Mutating a nanobody against an L7Ae family ribosomal protein

The target was an L7Ae/L30e/S12e/Gadd45 family ribosomal protein from Alicyclobacillus.

Target sequence: MDDPTEPTPALAASELRTLNNWLGLAMRAGRMRVGSEAALAAVRARQAQLVVLAGDAGANVAKKFRDKCTYYQVPLLRGPDKDMFGRALGRRAVVVAAVLDAAFAERLRRSLLAIYGGEAFDETEGL

Starting nanobody, numbered sequentially along the chain: EVQLVESGGGLVQAGGSLRLSCVASGINYDSNFLAWYRQPPGNERDWVATIYDDETVYADSVKGRFTVSRDNAKNTLYLQMNSLEPEDTATYYCWDMELGIWGQGTLVTVSS

All structures and binding effects described here came from computational prediction, not laboratory measurement.

Trial 1 combined p.Met97Phe and p.Leu99Ile in the binder's CDR3. Met97 packed against target Gly24 and Leu25, while Leu99 had no lasting contact. With these mutations in place, the target was predicted to be engaged far worse than by the starting design, which remained the current lead. The variant could not be placed reliably. A rigid ring may have fitted poorly in this setting, but neither mutation was tested alone.

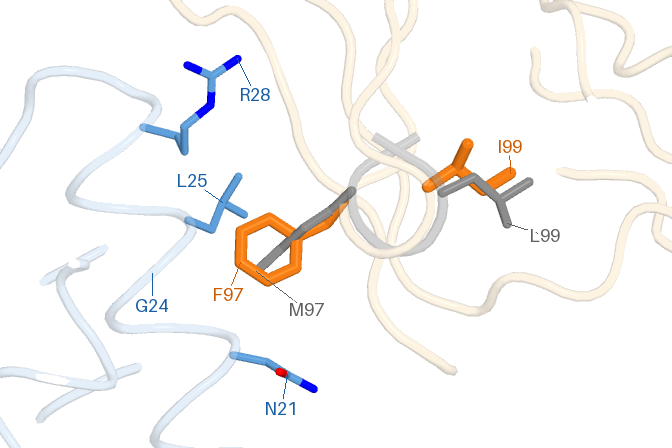
Mutations p.Met97Phe and p.Leu99Ile near target Asn21, Gly24, Leu25 and Arg28, with old side chains gray, new ones orange and target residues blue. The close-ups each come from a single predicted structure, whose polar contacts are dashed; the text goes by what most predictions agree on, which may be fewer bonds.

Trial 2 paired p.Phe33Leu in CDR1 with p.Thr50Asp in CDR2. Phe33 rested on target Asn21, and Thr50 on target Leu25. When introduced into this binder, the pair impaired predicted binding and was discarded. No dependable binding geometry emerged. Burying a carboxylate against leucine is costly, which could explain the loss, although Leu33 may have contributed.

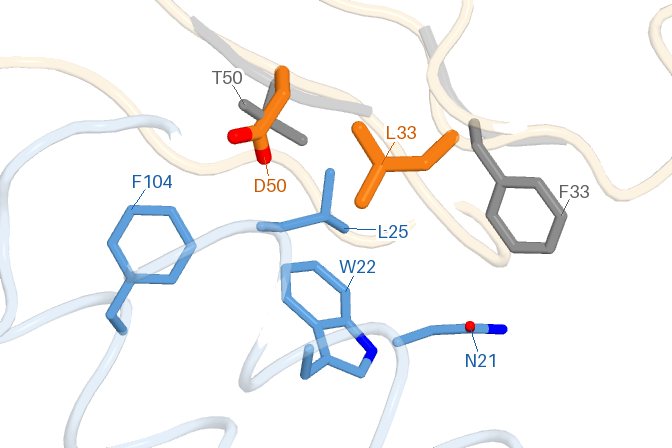
Mutations p.Phe33Leu and p.Thr50Asp, overlaid on the earlier pose near target Asn21 and Leu25.

Trial 3 made p.Phe33Ile and p.Leu99Ile, replacing the ring beside target Asn21 and the leucine outside the interface. The predictions suggested that these might render the binder far more potent at binding the target, and the variant became the current lead. Ile33 touched both Asn21 and Leu25 on the target helix, whereas Ile99 made no consistent contact. A compact, branched side chain plausibly suited position 33, though the credit belonged to the pair.

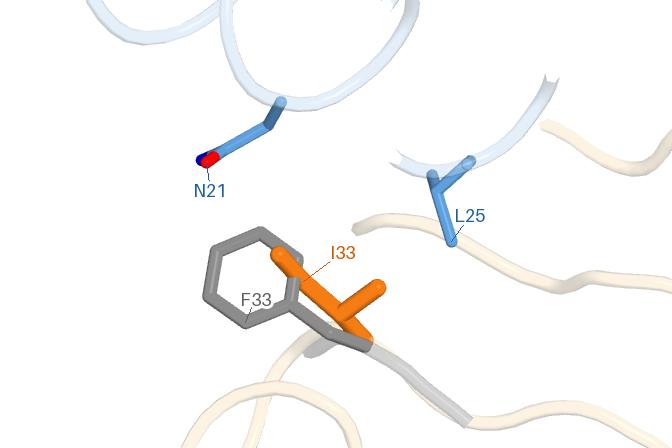
Mutation p.Phe33Ile beside target Asn21 and Leu25.

Trial 4 introduced p.Thr50Val and p.Glu55Tyr in CDR2. Thr50 lay against target Leu25, while Glu55 touched target Trp22 and Arg107 and formed salt bridges with Arg107 and Arg110. As far as predicted binding went, the pair was highly detrimental and was dropped. The complex was too uncertain to interpret. Valine resembles threonine in shape, so losing the charge opposite the arginines seemed the likelier cause.

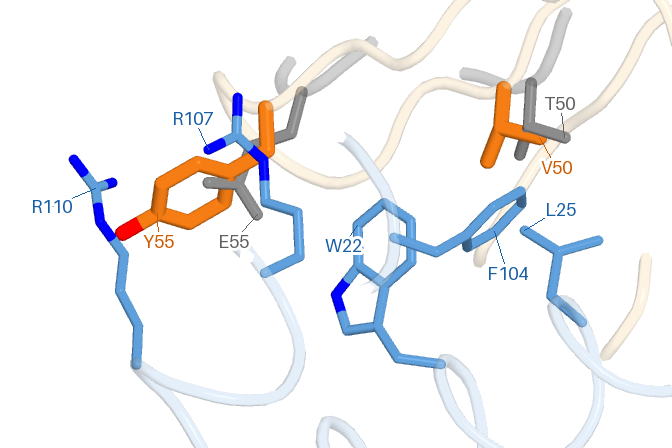
Mutations p.Thr50Val and p.Glu55Tyr near target Trp22, Leu25, Arg107 and Arg110.

Trial 5 tested p.Tyr52Ile and p.Ala59Gln, both in CDR2. Tyr52 packed against target Thr18, Asn21 and Trp22 and hydrogen-bonded to Asn21; Ala59 only grazed target Arg31 and Asp101. The variant was expected to bind much less tightly than the current lead and was set aside. Its position on the target was unresolved. Isoleucine has neither tyrosine's flat ring nor its hydroxyl, which probably mattered more than the peripheral change.

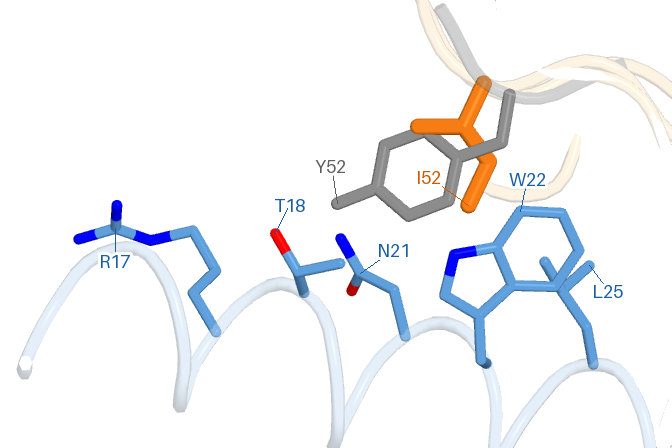
Mutation p.Tyr52Ile near target Thr18, Asn21 and Trp22.

Trial 6 combined p.Tyr52Ser and p.Glu55Arg, altering the binder's contacts with target Thr18, Asn21 and Trp22 and its salt bridges to target Arg107 and Arg110. With both in place, modelled engagement was far worse than for the current lead, so neither was kept. No credible pose was found. Serine was probably too small to replace the ring, and Arg55 would have brought positive charge to an already positive patch.

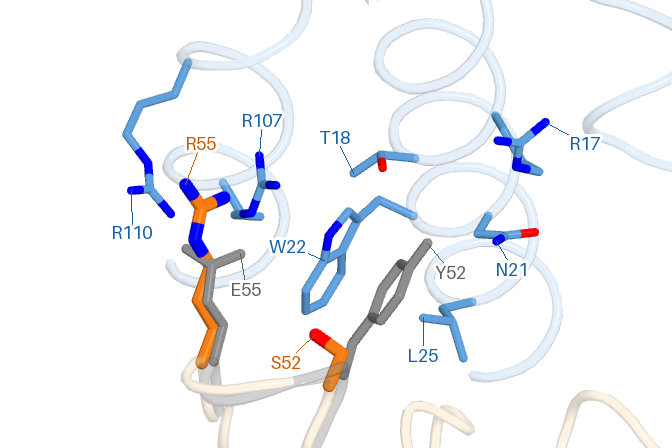
Mutations p.Tyr52Ser and p.Glu55Arg, overlaid on the earlier pose near target Asn21, Trp22, Arg107 and Arg110.

Trial 7 joined p.Glu55Asp to p.Met97Phe. Glu55 paired with target Arg107 and Arg110, and Met97 now lay on target Asn21 and Leu25. Introduced together, the mutations severely impaired predicted binding and were abandoned. The binder had no well-defined placement. Aspartate kept the charge but may have been too short to reach both arginines; the share due to Phe97 was unknown.

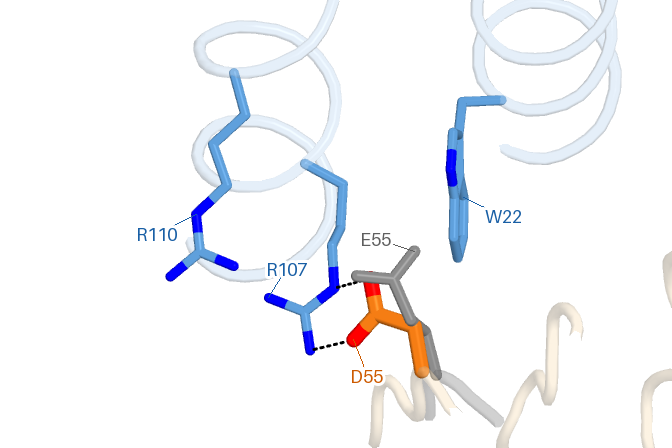
Mutation p.Glu55Asp near target Trp22, Arg107 and Arg110.

Trial 8 made the single mutation p.Asn28Gly, at a CDR1 position with no stable target contact. It appeared from the prediction to render the binder more potent at binding, and the variant became the current lead. Gly28 also lacked a consistent contact, so the interface did not explain the gain. Glycine permits unusual backbone angles and might have relaxed the loop.

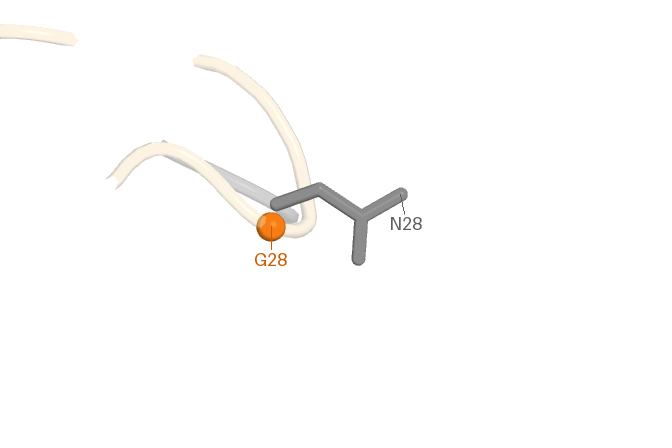
Mutation p.Asn28Gly, with no target residue close enough to be drawn.

Trial 9 tested p.Val57Glu alone in CDR2. Val57 nestled against target Trp22, Ala103 and Phe104. For predicted binding, the mutation was strongly detrimental, and valine was retained. The variant found no convincing pose. Most likely, a charged group could not shed its water to enter this hydrophobic patch between the target's helices.

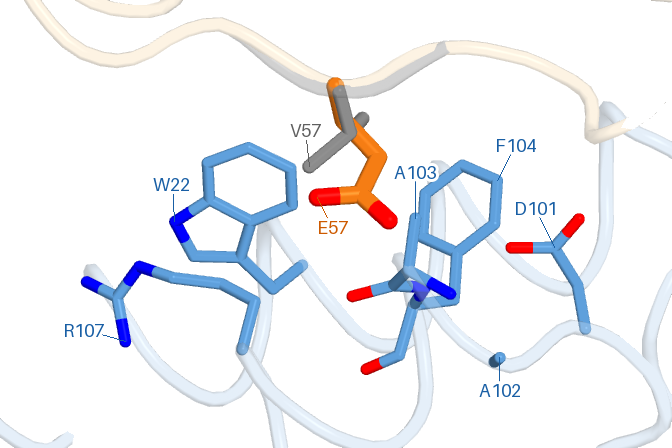
Mutation p.Val57Glu, overlaid on the earlier pose near target Trp22, Ala103 and Phe104.

Trial 10 made only p.Tyr52Arg, replacing the ring that covered target Thr18, Asn21 and Trp22. The variant was expected to bind far less tightly than the current lead and was rejected. Although its pose was uncertain, the loss could be assigned to position 52. A flexible, positive side chain presumably substituted poorly for tyrosine, especially near target Arg17 and Arg107.

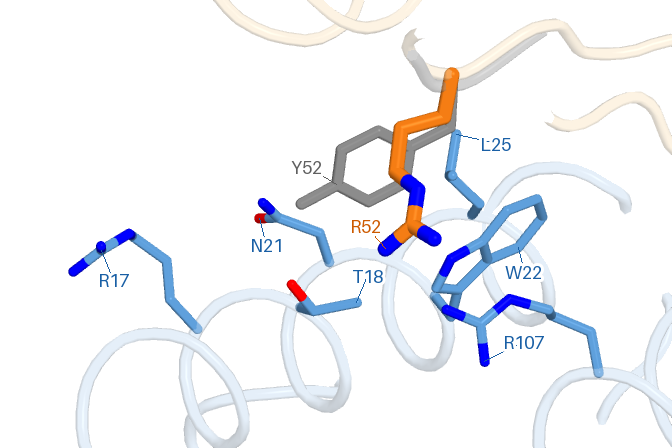
Mutation p.Tyr52Arg, overlaid on the earlier pose near target Arg17, Thr18, Asn21, Trp22 and Arg107.

Trial 11 combined p.Tyr52Trp and p.Met97Thr. Tyr52 supplied its packing and hydrogen bond to target Asn21, while Met97 covered target Asn21, Gly24 and Leu25. With these mutations, predicted engagement was far worse, and the current lead stood. Trp52 packed on target Asn21, Trp22 and Leu25 but lost Thr18 and the hydrogen bond, and Thr97 merely brushed Leu25. Binder Ile33 lost its contacts and Trp95 left Leu25, despite added packing by binder Tyr37, Trp47 and Glu55. The larger ring and shorter CDR3 side chain may together have unseated the binder from this helix.

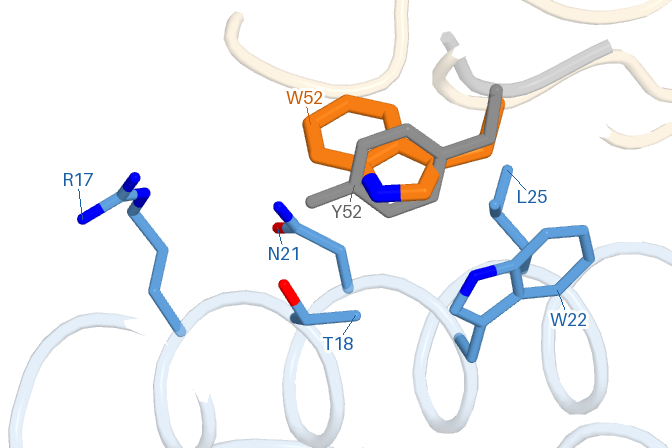
Mutation p.Tyr52Trp near target Thr18, Asn21, Trp22 and Leu25.

Trial 12 introduced p.Thr50Phe and p.Glu55Trp, replacing the small residue on target Leu25 and the acidic partner of target Arg107 and Arg110. In this binder, the pair greatly impaired computed binding and was not carried forward. No trustworthy complex resulted. Crowding at position 50, loss of the salt bridges, or both could have been responsible.

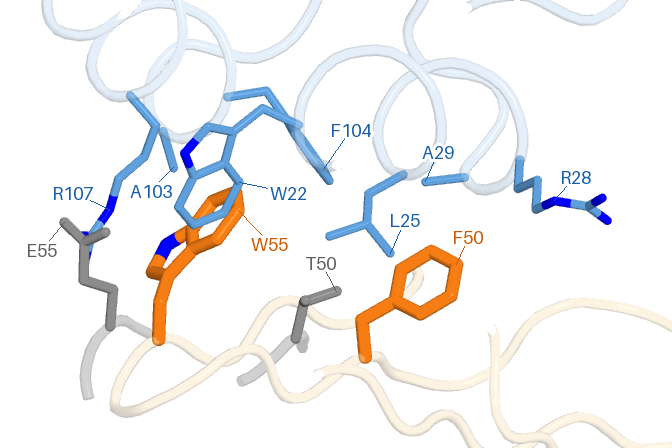
Mutations p.Thr50Phe and p.Glu55Trp near target Trp22, Leu25, Phe104 and Arg107.

Trial 13 paired p.Met97Phe with p.Gly100Asp in CDR3. Met97 lay over target Asn21, Gly24 and Leu25, and Gly100 had no persistent contact. The prediction indicated that the pair might render the binder more potent at binding, making this variant the current lead. Phe97 kept methionine's contacts, Asp100 formed a salt bridge with target Arg28, and binder Tyr37 gained a hydrogen bond to the backbone of target Ala29. Because Phe97 had also appeared in the poorer variants of trials 1 and 7, the salt bridge was an attractive explanation, but it was never isolated.

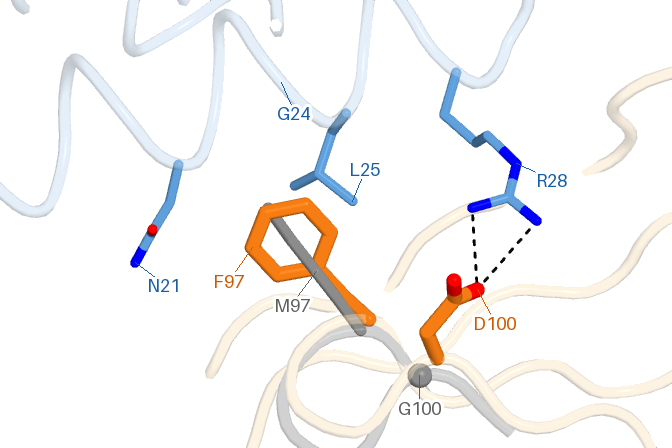
Mutations p.Met97Phe and p.Gly100Asp near target Asn21, Gly24, Leu25 and Arg28.

Trial 14 tested p.Tyr58Phe and p.Ala59Leu in CDR2, where the old residues only skimmed target Ala103 and Arg31, respectively. As far as predicted binding went, the pair was roughly neutral, and the current lead was kept. Both contacts stayed marginal, although binder Thr50 gained packing against target Trp22. These positions probably lay too near the rim for added hydrophobicity to matter.

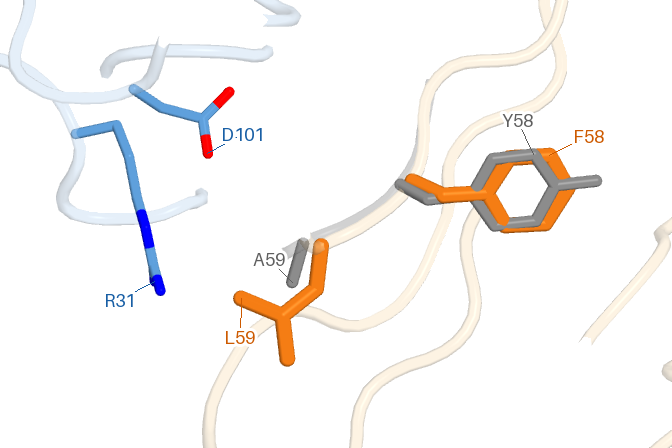
Mutations p.Tyr58Phe and p.Ala59Leu near target Arg31 and Asp101.

Trial 15 combined p.Thr50Asp and p.Phe97Trp. Both old residues touched target Leu25, and Phe97 also covered target Asn21 and Gly24. The variant was expected to bind much less tightly than the current lead and was discarded. It could not be positioned with confidence. As in trial 2, a charge beside Leu25 was suspect, and tryptophan may also have been too bulky.

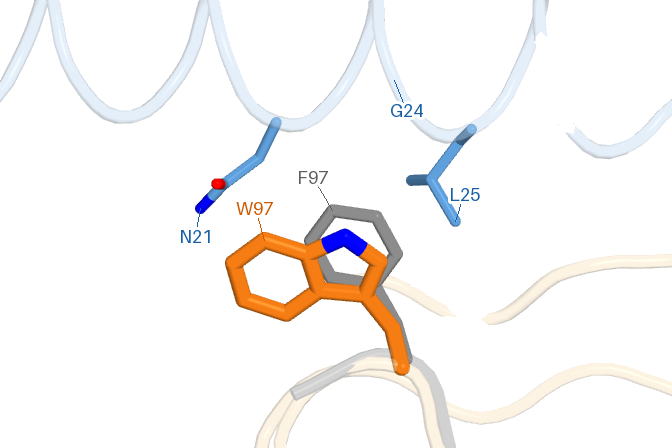
Mutation p.Phe97Trp, overlaid on the earlier pose near target Asn21, Gly24 and Leu25.

Trial 16 made p.Glu55Asp and p.Phe97Glu, changing the partner of target Arg107 and Arg110 and the ring over target Asn21, Gly24 and Leu25. With these in place, the target was predicted to be engaged worse than by the current lead, which was retained. Asp55 kept the salt bridge to Arg107 but not Arg110, and Glu97 scarcely reached Asn21 and Leu25. Binder Tyr37 lost its hold on target Ala29 while gaining packing on Arg28, and binder Val57 picked up Arg107. Shorter reach at 55 and lost hydrophobic cover at 97 probably both contributed.

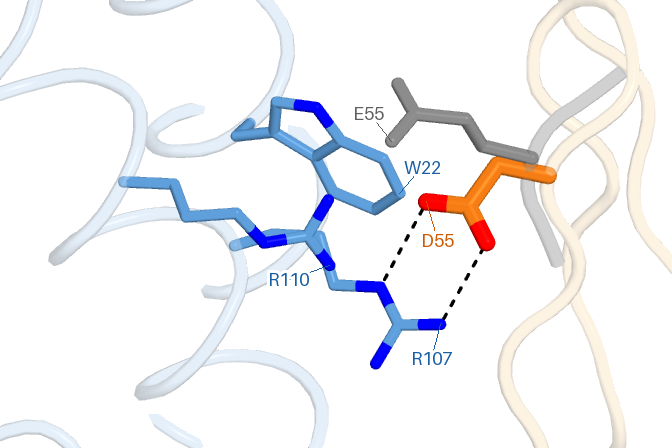
Mutation p.Glu55Asp near target Trp22, Arg107 and Arg110.

The best design overall came from trial 13 and carried p.Asn28Gly, p.Phe33Ile, p.Met97Phe, p.Leu99Ile and p.Gly100Asp. It had a confidently modelled interface and was predicted to bind far better than the starting design.

Final sequence: EVQLVESGGGLVQAGGSLRLSCVASGIGYDSNILAWYRQPPGNERDWVATIYDDETVYADSVKGRFTVSRDNAKNTLYLQMNSLEPEDTATYYCWDFEIDIWGQGTLVTVSS

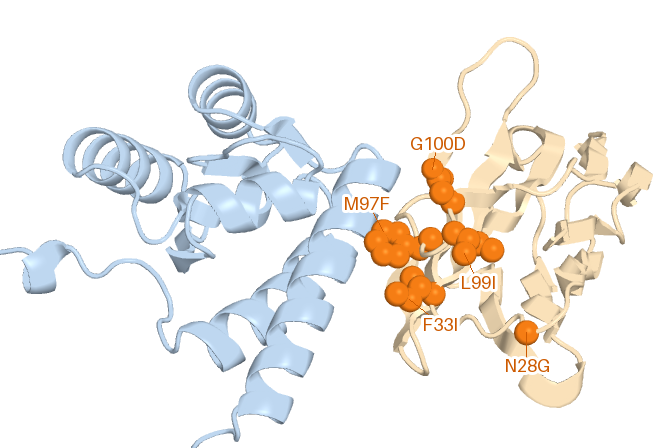
The final complex, with the target pale blue, the binder pale orange and side chains differing from the start as orange spheres.

The predictions favored a binder that covered the target helix around Asn21, Gly24 and Leu25 with well-fitted, uncharged side chains: branched Ile33, small Thr50, and methionine or, alongside Asp100, phenylalanine at 97. Tyrosine at 52 provided both packing and a hydrogen bond to target Asn21, and hydrophobic Val57 met target Trp22, Ala103 and Phe104. The binder's Tyr37, Trp47 and Trp95, never mutated, added contacts around target Arg28 and Ala29.

Around this core, the predictions favored acidic residues facing the target's arginines: Glu55, long enough for Arg107 and Arg110, Asp100 opposite Arg28, and the unmutated Asp46 opposite Arg31. They argued most directly against glutamate at binder position 57 and arginine at 52. Paired mutations also cautioned against other replacements of Tyr52, shortening or removing the acid at 55, charge or bulk at 50, and small, acidic or oversized side chains at 97.